Designing a minibinder against ribonuclease VapC

The target was VapC, a bacterial ribonuclease. Its binding site combined helical surface with loops, offering hydrophobic side chains, histidines and positively charged arginines.

Target sequence: MTWLLDGNVLLALQIDSHIHHDRVHRWFGQLKKDRFATCAITQGTLIRMHMRTAVDTSSVAAWTALEQIIQHPKHEWWGNDLSYLEVPHRHLQGSGQVTDAWLAELARRYGGKLATMDSGLSTLHQDVAKLIPL

Starting binder, 70 residues: DDDEEEEEELLKILELYKEAENLKEFFEAIRKLAASSSPKKKKFYYHAIFKIMEFLQKNYSEDEIDAMDQ

This is the structural model for those sequences.
Amino acid sequence: MTWLLDGNVLLALQIDSHIHHDRVHRWFGQLKKDRFATCAITQGTLIRMHMRTAVDTSSVAAWTALEQIIQHPKHEWWGNDLSYLEVPHRHLQGSGQVTDAWLAELARRYGGKLATMDSGLSTLHQDVAKLIPL
Amino acid sequence: DDDEEEEEELLKILELYKEAENLKEFFEAIRKLAASSSPKKKKFYYHAIFKIMEFLQKNYSEDEIDAMDQ
Repeated sequence: MTWLLDGNVLLALQIDSHIHHDRVHRWFGQLKKDRFATCAITQGTLIRMHMRTAVDTSSVAAWTALEQIIQHPKHEWWGNDLSYLEVPHRHLQGSGQVTDAWLAELARRYGGKLATMDSGLSTLHQDVAKLIPL
Repeated sequence: DDDEEEEEELLKILELYKEAENLKEFFEAIRKLAASSSPKKKKFYYHAIFKIMEFLQKNYSEDEIDAMDQ
């Protein structure tokens, strides 16, 4: 099984002082033989959020955090030219759900899952999106 | 519980919020306060940044949050 990690999961994993660090770190340690993935959108979210919320907000620190994730032996790059026209959308209620729907569809196309801390995302996309337990 | 210890720290964060011109300056001010604090208070202030972002992400779009940095 390969897990696409949403950007806030990546952030929590990489920042020791994150309020959800222990939660995500524990979940990550339980993956055993499972792999994890990133895509351009989740990597971009990690960088932007790192530069906003970390102790060191420099771009160098943010790209270092990204490099550490990419170098992990269980990491997979999920590159795709998935058009938003291909994303199921009739159930979306607001503009804030658009990116989440795209990430869920990407996970479906790779035959994987999407790991999140957002209960609304996990409820809306129950087939592929799984809430990381507290 | 930690309620009494947290009240003074919350009041300081509120003062920084009132003085800040944008979200970037607000978070920078919180980080400065954390850097000069005891280890227990330092952890509280860093956690506050993530609690604030969690609230913002729940209530605002990324574009709206980016505008708050201006």

All structures and binding effects described here came from computational prediction, and none was measured at the bench.

The binder's third helix lay across target residues including I15, I19, M49 and T53, while its second and fourth helices converged on target R52. Each step made one or two replacements in the reference, meaning the best binder so far.

1. The first step replaced F with V at position 27 and K with Y at position 51, which had rested against target R52 and I19, respectively. The predicted effect was negative, and the starting design remained the reference. Y51 still met I19, but V27 hardly reached R52. A new salt bridge from binder D66 to target R48 apparently did not compensate, and either replacement could have caused the decline.

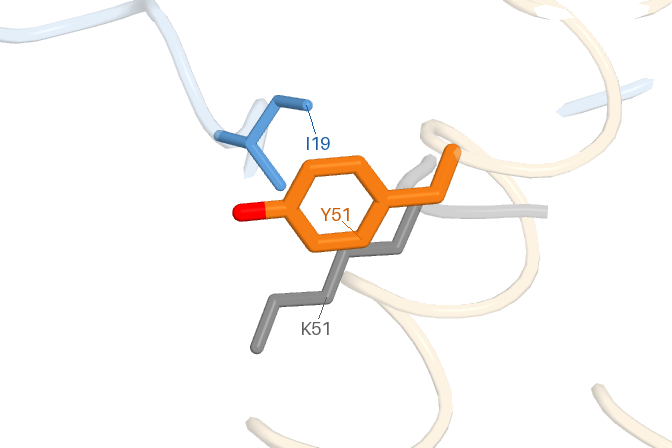
K to Y at position 51 beside target I19, with the old side chain gray, the new one orange and target residues blue. Here and below, any dashes link polar atoms that lie close in one sampled model; the description keeps to bonds found in a majority of the models.

2. H to L at position 47 came with E to S at position 54. The histidine had touched target I19, and the glutamate had hydrogen-bonded to target H20. The pair was computed to be strongly unfavorable and was dropped. The binder could no longer be placed reliably, so the loss of that hydrogen bond was only a possible explanation.

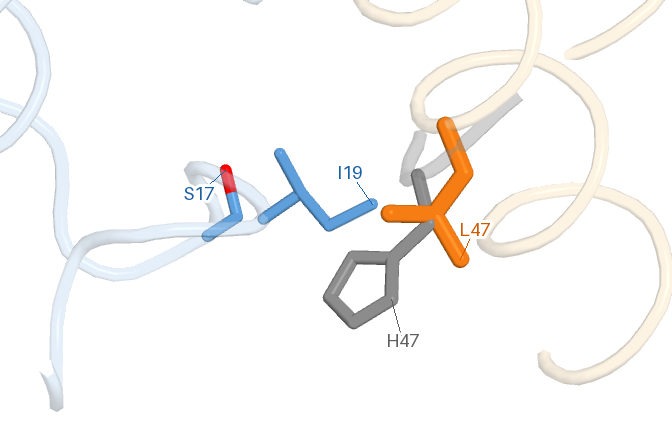
H to L at position 47, with target S17 and I19.

3. K to A at position 51 shortened a side chain that leaned on target I19. The modelled interaction was essentially unchanged, and the reference stayed. Alanine only grazed I19, suggesting that the lysine's contact contributed little.

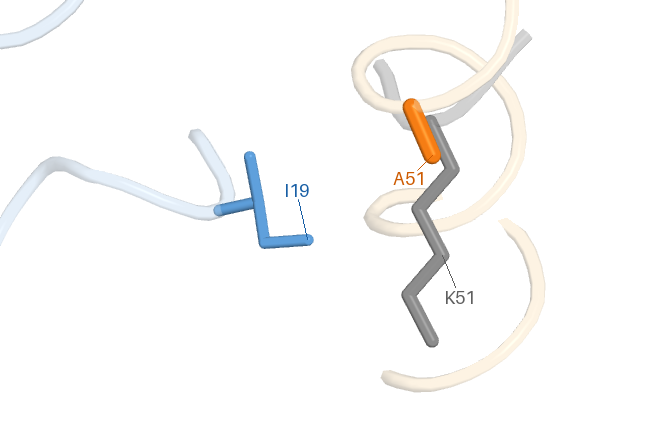
K to A at position 51, with target I19.

4. Y to L at position 46 replaced an aromatic ring lying against target V55. The predicted effect was positive, and this design became the reference. L46 kept the V55 contact and also reached target S17. A branched hydrophobic side chain probably fitted between these two loop residues better than the bulkier tyrosine.

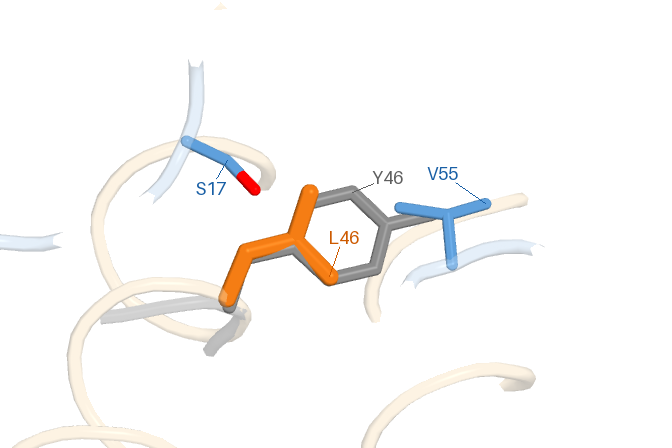
Y to L at position 46, with target S17 and V55.

5. F to L at position 50 was paired with M to H at position 53. The phenylalanine had covered target I15, S17, H18, I19 and T53, and the methionine had touched target M49, R52 and T53. The modelled interaction got much weaker, and both replacements were discarded. No dependable binding arrangement emerged, perhaps because central packing was disturbed, though the two effects could not be separated.

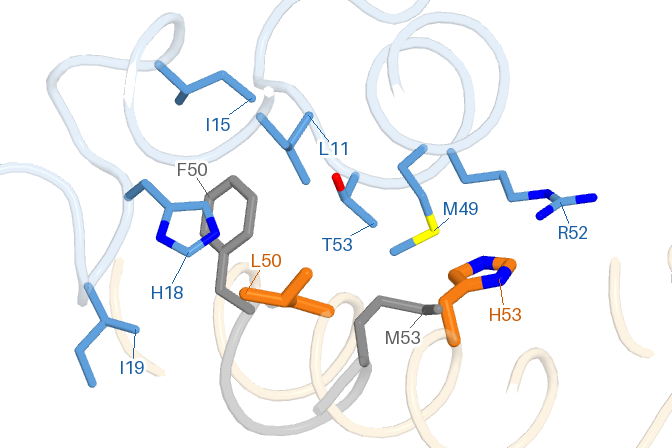
F to L at position 50 and M to H at position 53, with target L11, I15, H18, I19, M49, R52 and T53.

6. Next came K to H at position 51, against target I19, and E to N at position 54, the hydrogen-bond partner of target H20. The predicted effect was strongly negative, so the reference held. H51 retained I19, but N54 had no lasting partner. Binder F27 also left target R52, while binder Q57 gained target M49. Since position 51 had tolerated alanine, the loss of glutamate was the likelier cause.

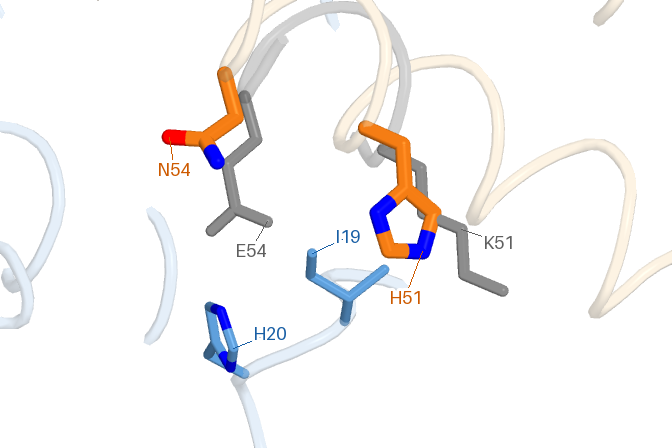
K to H at position 51 and E to N at position 54, with target I19 and H20.

7. E to R at position 54, on its own, reversed the charge of the residue bonded to target H20. This was computed to be highly unfavorable and was rejected. The arginine lay against target D118 and formed a salt bridge with it, and binder Q57 touched target M49. However, binder F27 lost target R52 and binder F50 lost target I19. The new salt bridge seemingly could not repay the missing H20 bond and the disturbed packing.

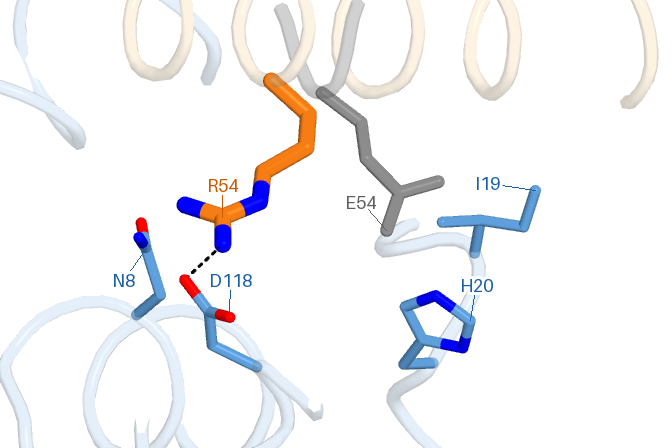
E to R at position 54, with target N8, I19, H20 and D118.

8. Q to N at position 57 shortened an amide side chain that hydrogen-bonded to target N8. The modelled interaction got weaker, and glutamine stayed. N57 merely brushed target M49, and being one carbon shorter, probably could not span the distance to N8.

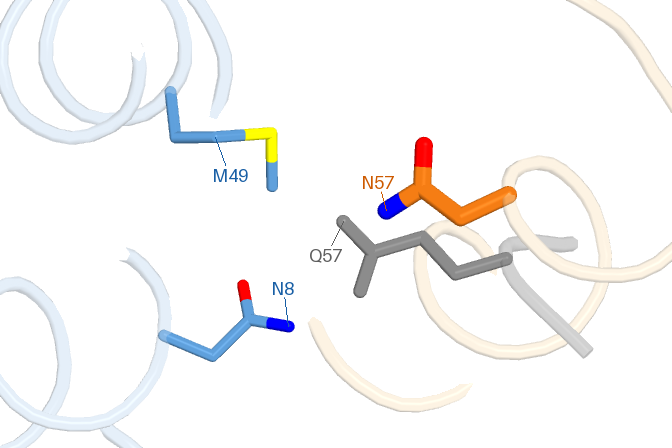
Q to N at position 57, with target N8 and M49.

9. E to P at position 62 replaced a fourth-helix residue that, in the current reference, formed a salt bridge with target R48. The predicted effect was negative, and the replacement was dropped. Proline made only glancing contact with R48. The lost charge was a plausible cause, although proline could also have altered the helix.

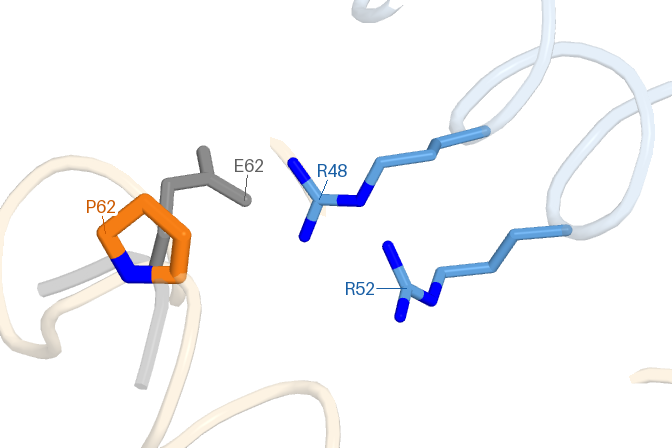
E to P at position 62, with target R48 and R52.

10. R to D at position 31 accompanied E to D at position 62. The arginine had hydrogen-bonded to the backbone of target R52 and A54 and touched target V55, while the glutamate had paired with target R48. The combination was computed to be very unfavorable and was discarded. The binder's placement became uncertain. Aspartate cannot donate hydrogen bonds to backbone carbonyls as arginine does, which made position 31 a reasonable but unproven suspect.

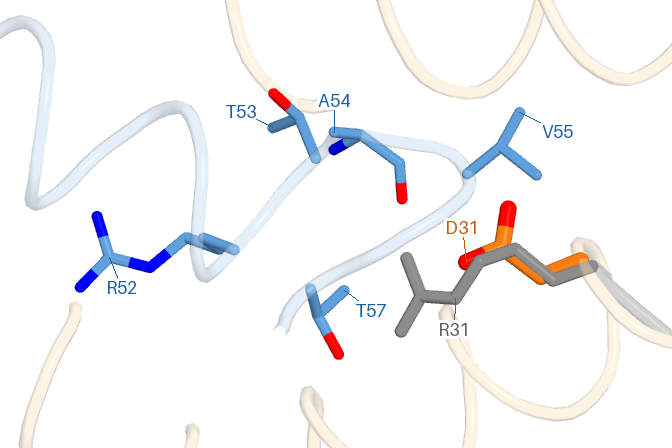
R to D at position 31, laid onto the earlier design's pose, with target R52, T53, A54, V55 and T57.

11. L to T at position 46 and E to D at position 54 changed the leucine between target S17 and V55 and the glutamate bonded to target H20. The modelled interaction got far weaker, leaving the reference in place. T46 kept only S17 and D54 had no stable contact, although binder Q57 gained target M49. Negative charge without glutamate's reach appeared insufficient, and the reduced packing at position 46 may have added to the cost.

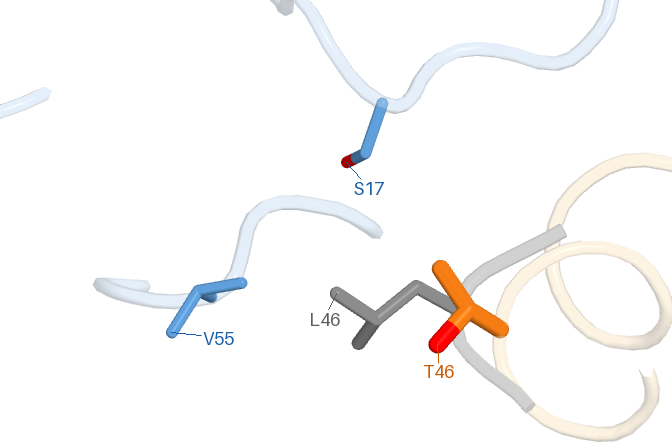
L to T at position 46, with target S17 and V55.

12. F to L at position 50 was now made alone, removing the ring that met target I15, S17, H18, I19 and T53. The predicted effect was strongly negative, and phenylalanine stayed. Again no reliable complex emerged, so this replacement could suffice to explain step 5. Leucine probably lacked the broad, flat surface that suited this patch.

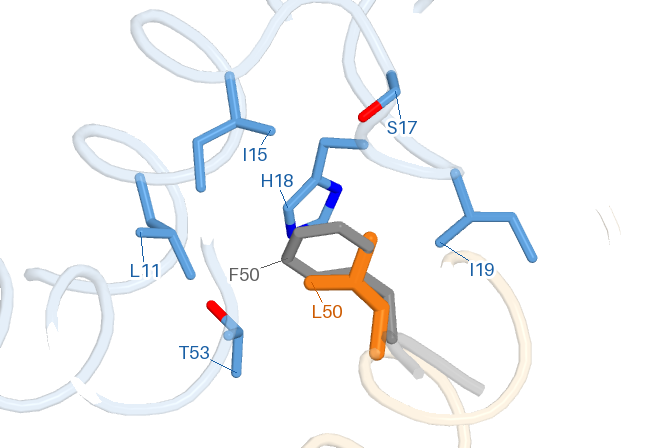
F to L at position 50, with target L11, I15, S17, H18, I19 and T53.

13. D to N at position 69 neutralized a salt-bridge partner of target R52. This was computed to be unfavorable and was not kept. N69 found no consistent partner, binder F27 lost R52, and binder Q57 gained target M49. Because aspartate and asparagine are similar in size, the charge was probably what mattered.

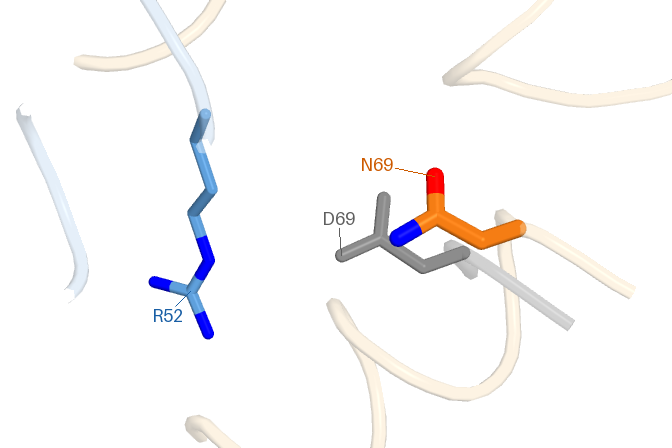
D to N at position 69, with target R52.

14. E to K at position 21 reversed a charge in a binder loop that had no regular contact with the target. The predicted effect was neutral, and the reference stayed. The lysine made no regular contact either, presumably lying too far away to matter.

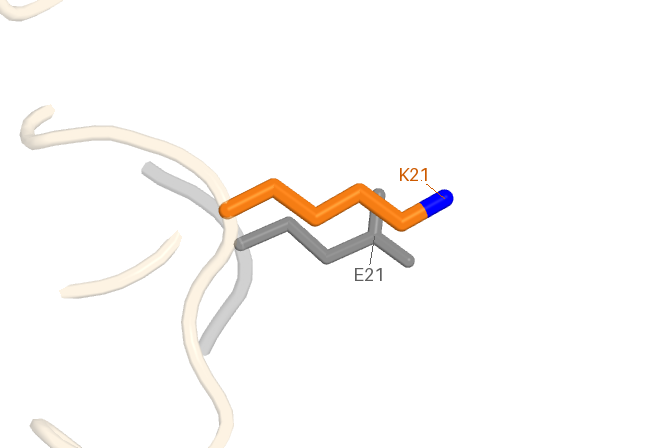
E to K at position 21, with no target residue near enough to be drawn.

15. I to T at position 49 and D to T at position 66 altered a contact with target T53 and a salt bridge to target R52, respectively. The modelled interaction got much weaker, and neither was retained. T49 still touched T53, while T66 offered R52 only a hydrogen bond. Binder R31 lost its bond to the backbone of target A54, and binder Q57 gained target M49. Lost charge and reduced hydrophobicity could both have contributed.

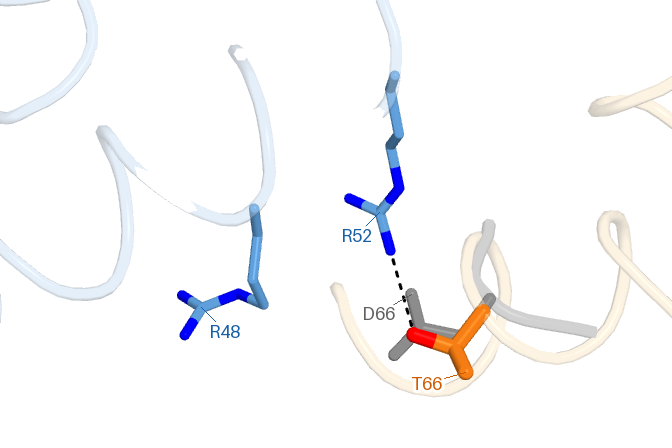
D to T at position 66, with target R48 and R52.

16. F to H at position 50 changed the ring on target I15, S17, H18, I19 and T53, while D to E at position 69 lengthened an acid paired with target R52. The modelled interaction stayed about level, so the reference was kept. H50 held every contact except S17, and E69 preserved the salt bridge while also resting against R52. Binder F27 lost R52, and binder Q57 gained target M49. Unlike leucine, histidine offered a flat aromatic ring, which probably preserved the fit.

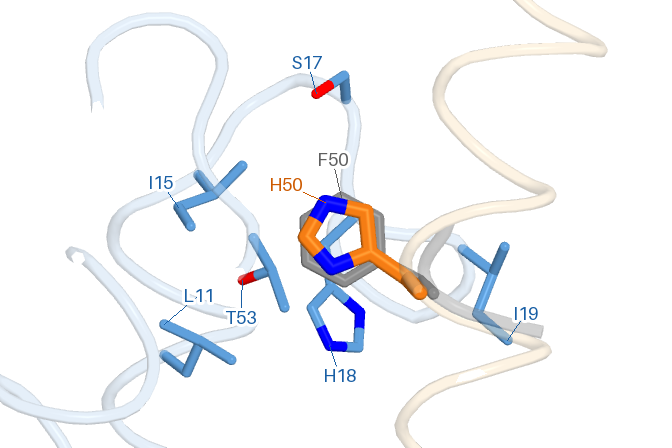
F to H at position 50, with target L11, I15, S17, H18, I19 and T53.

17. L to N at position 46 came with Q to S at position 57. The leucine had touched target S17 and V55, and the glutamine had bonded to target N8. The pair was computed to be strongly unfavorable and was dropped. No trustworthy pose remained to explain why, though a polar group beside V55 and a shorter reach toward N8 were both plausible costs.

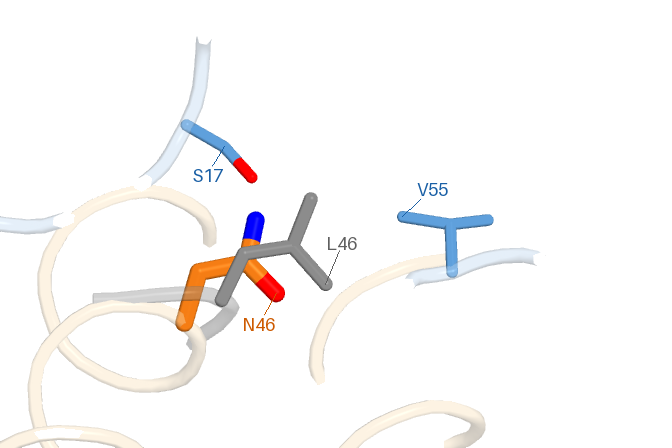
L to N at position 46, with target S17 and V55.

18. K to R at position 24 was combined with H to R at position 47. The lysine had no persistent target contact, and the histidine had rested on target I19. The modelled interaction got stronger, and both replacements entered the reference. R24 still had no persistent contact, and R47 still lay against I19. Location made position 47 the likelier contributor, but neither was tested alone, and their contacts did not explain the gain.

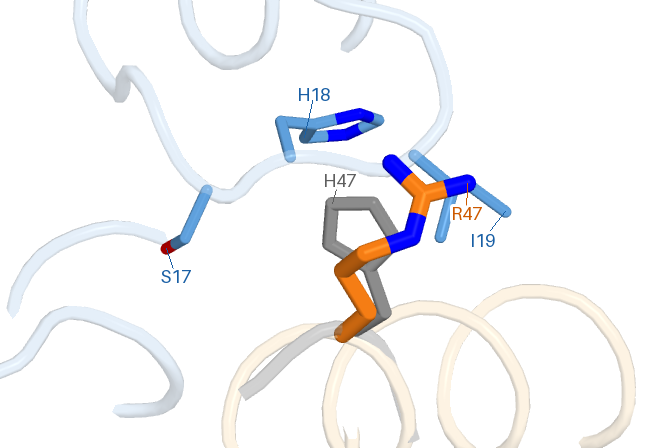
H to R at position 47, with target S17, H18 and I19.

19. K to E at position 18, a first-helix residue without a stable target contact, accompanied F to H at position 50, on target I15, S17, H18, I19 and T53. The pair was computed to be roughly neutral and was not adopted. Binder E18 found no partner, and H50 again gave up only S17. This supported the inference that ring shape mattered at position 50, although histidine was never tried alone.

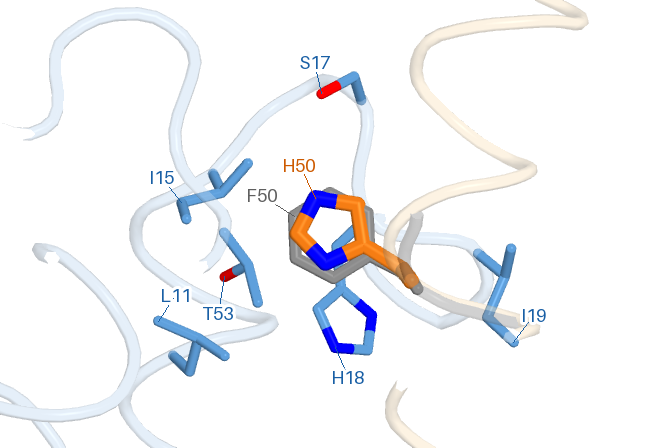
F to H at position 50, among target L11, I15, S17, H18, I19 and T53.

The best design overall came from step 18 and carried Y to L at position 46, K to R at position 24 and H to R at position 47. Its modelled interaction was far stronger than that of the starting binder, and its interface was predicted with confidence.

Final sequence: DDDEEEEEELLKILELYKEAENLREFFEAIRKLAASSSPKKKKFYLRAIFKIMEFLQKNYSEDEIDAMDQ

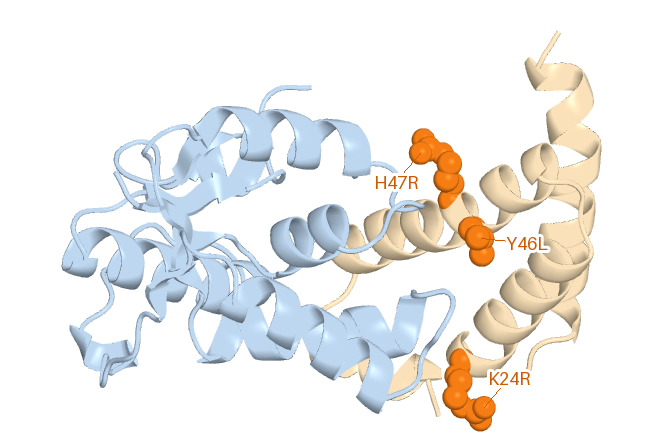
The final complex, with the target pale blue, the binder pale orange and side chains that differ from the start as orange spheres.

Against this target, the predictions favored a third helix with an aromatic ring at binder position 50, leucine at 46 between target S17 and V55, glutamate at 54 for target H20, and glutamine at 57 for target N8. Binder I49 and M53 completed the packing around target T53, and binder R31 held the adjoining target backbone, though these three were only replaced in pairs. Arginine at 47 was favored in company with arginine at 24. On the fourth helix, the predictions preferred acids at 62, 66 and 69, facing target R48 and R52.

Alanine at binder position 51 and a charge reversal at 21 made little computed difference. The choices to avoid, by these predictions, were leucine at 50, shorter side chains at 54 or 57, a positive charge at 54, and the removal of acids facing the target's arginines.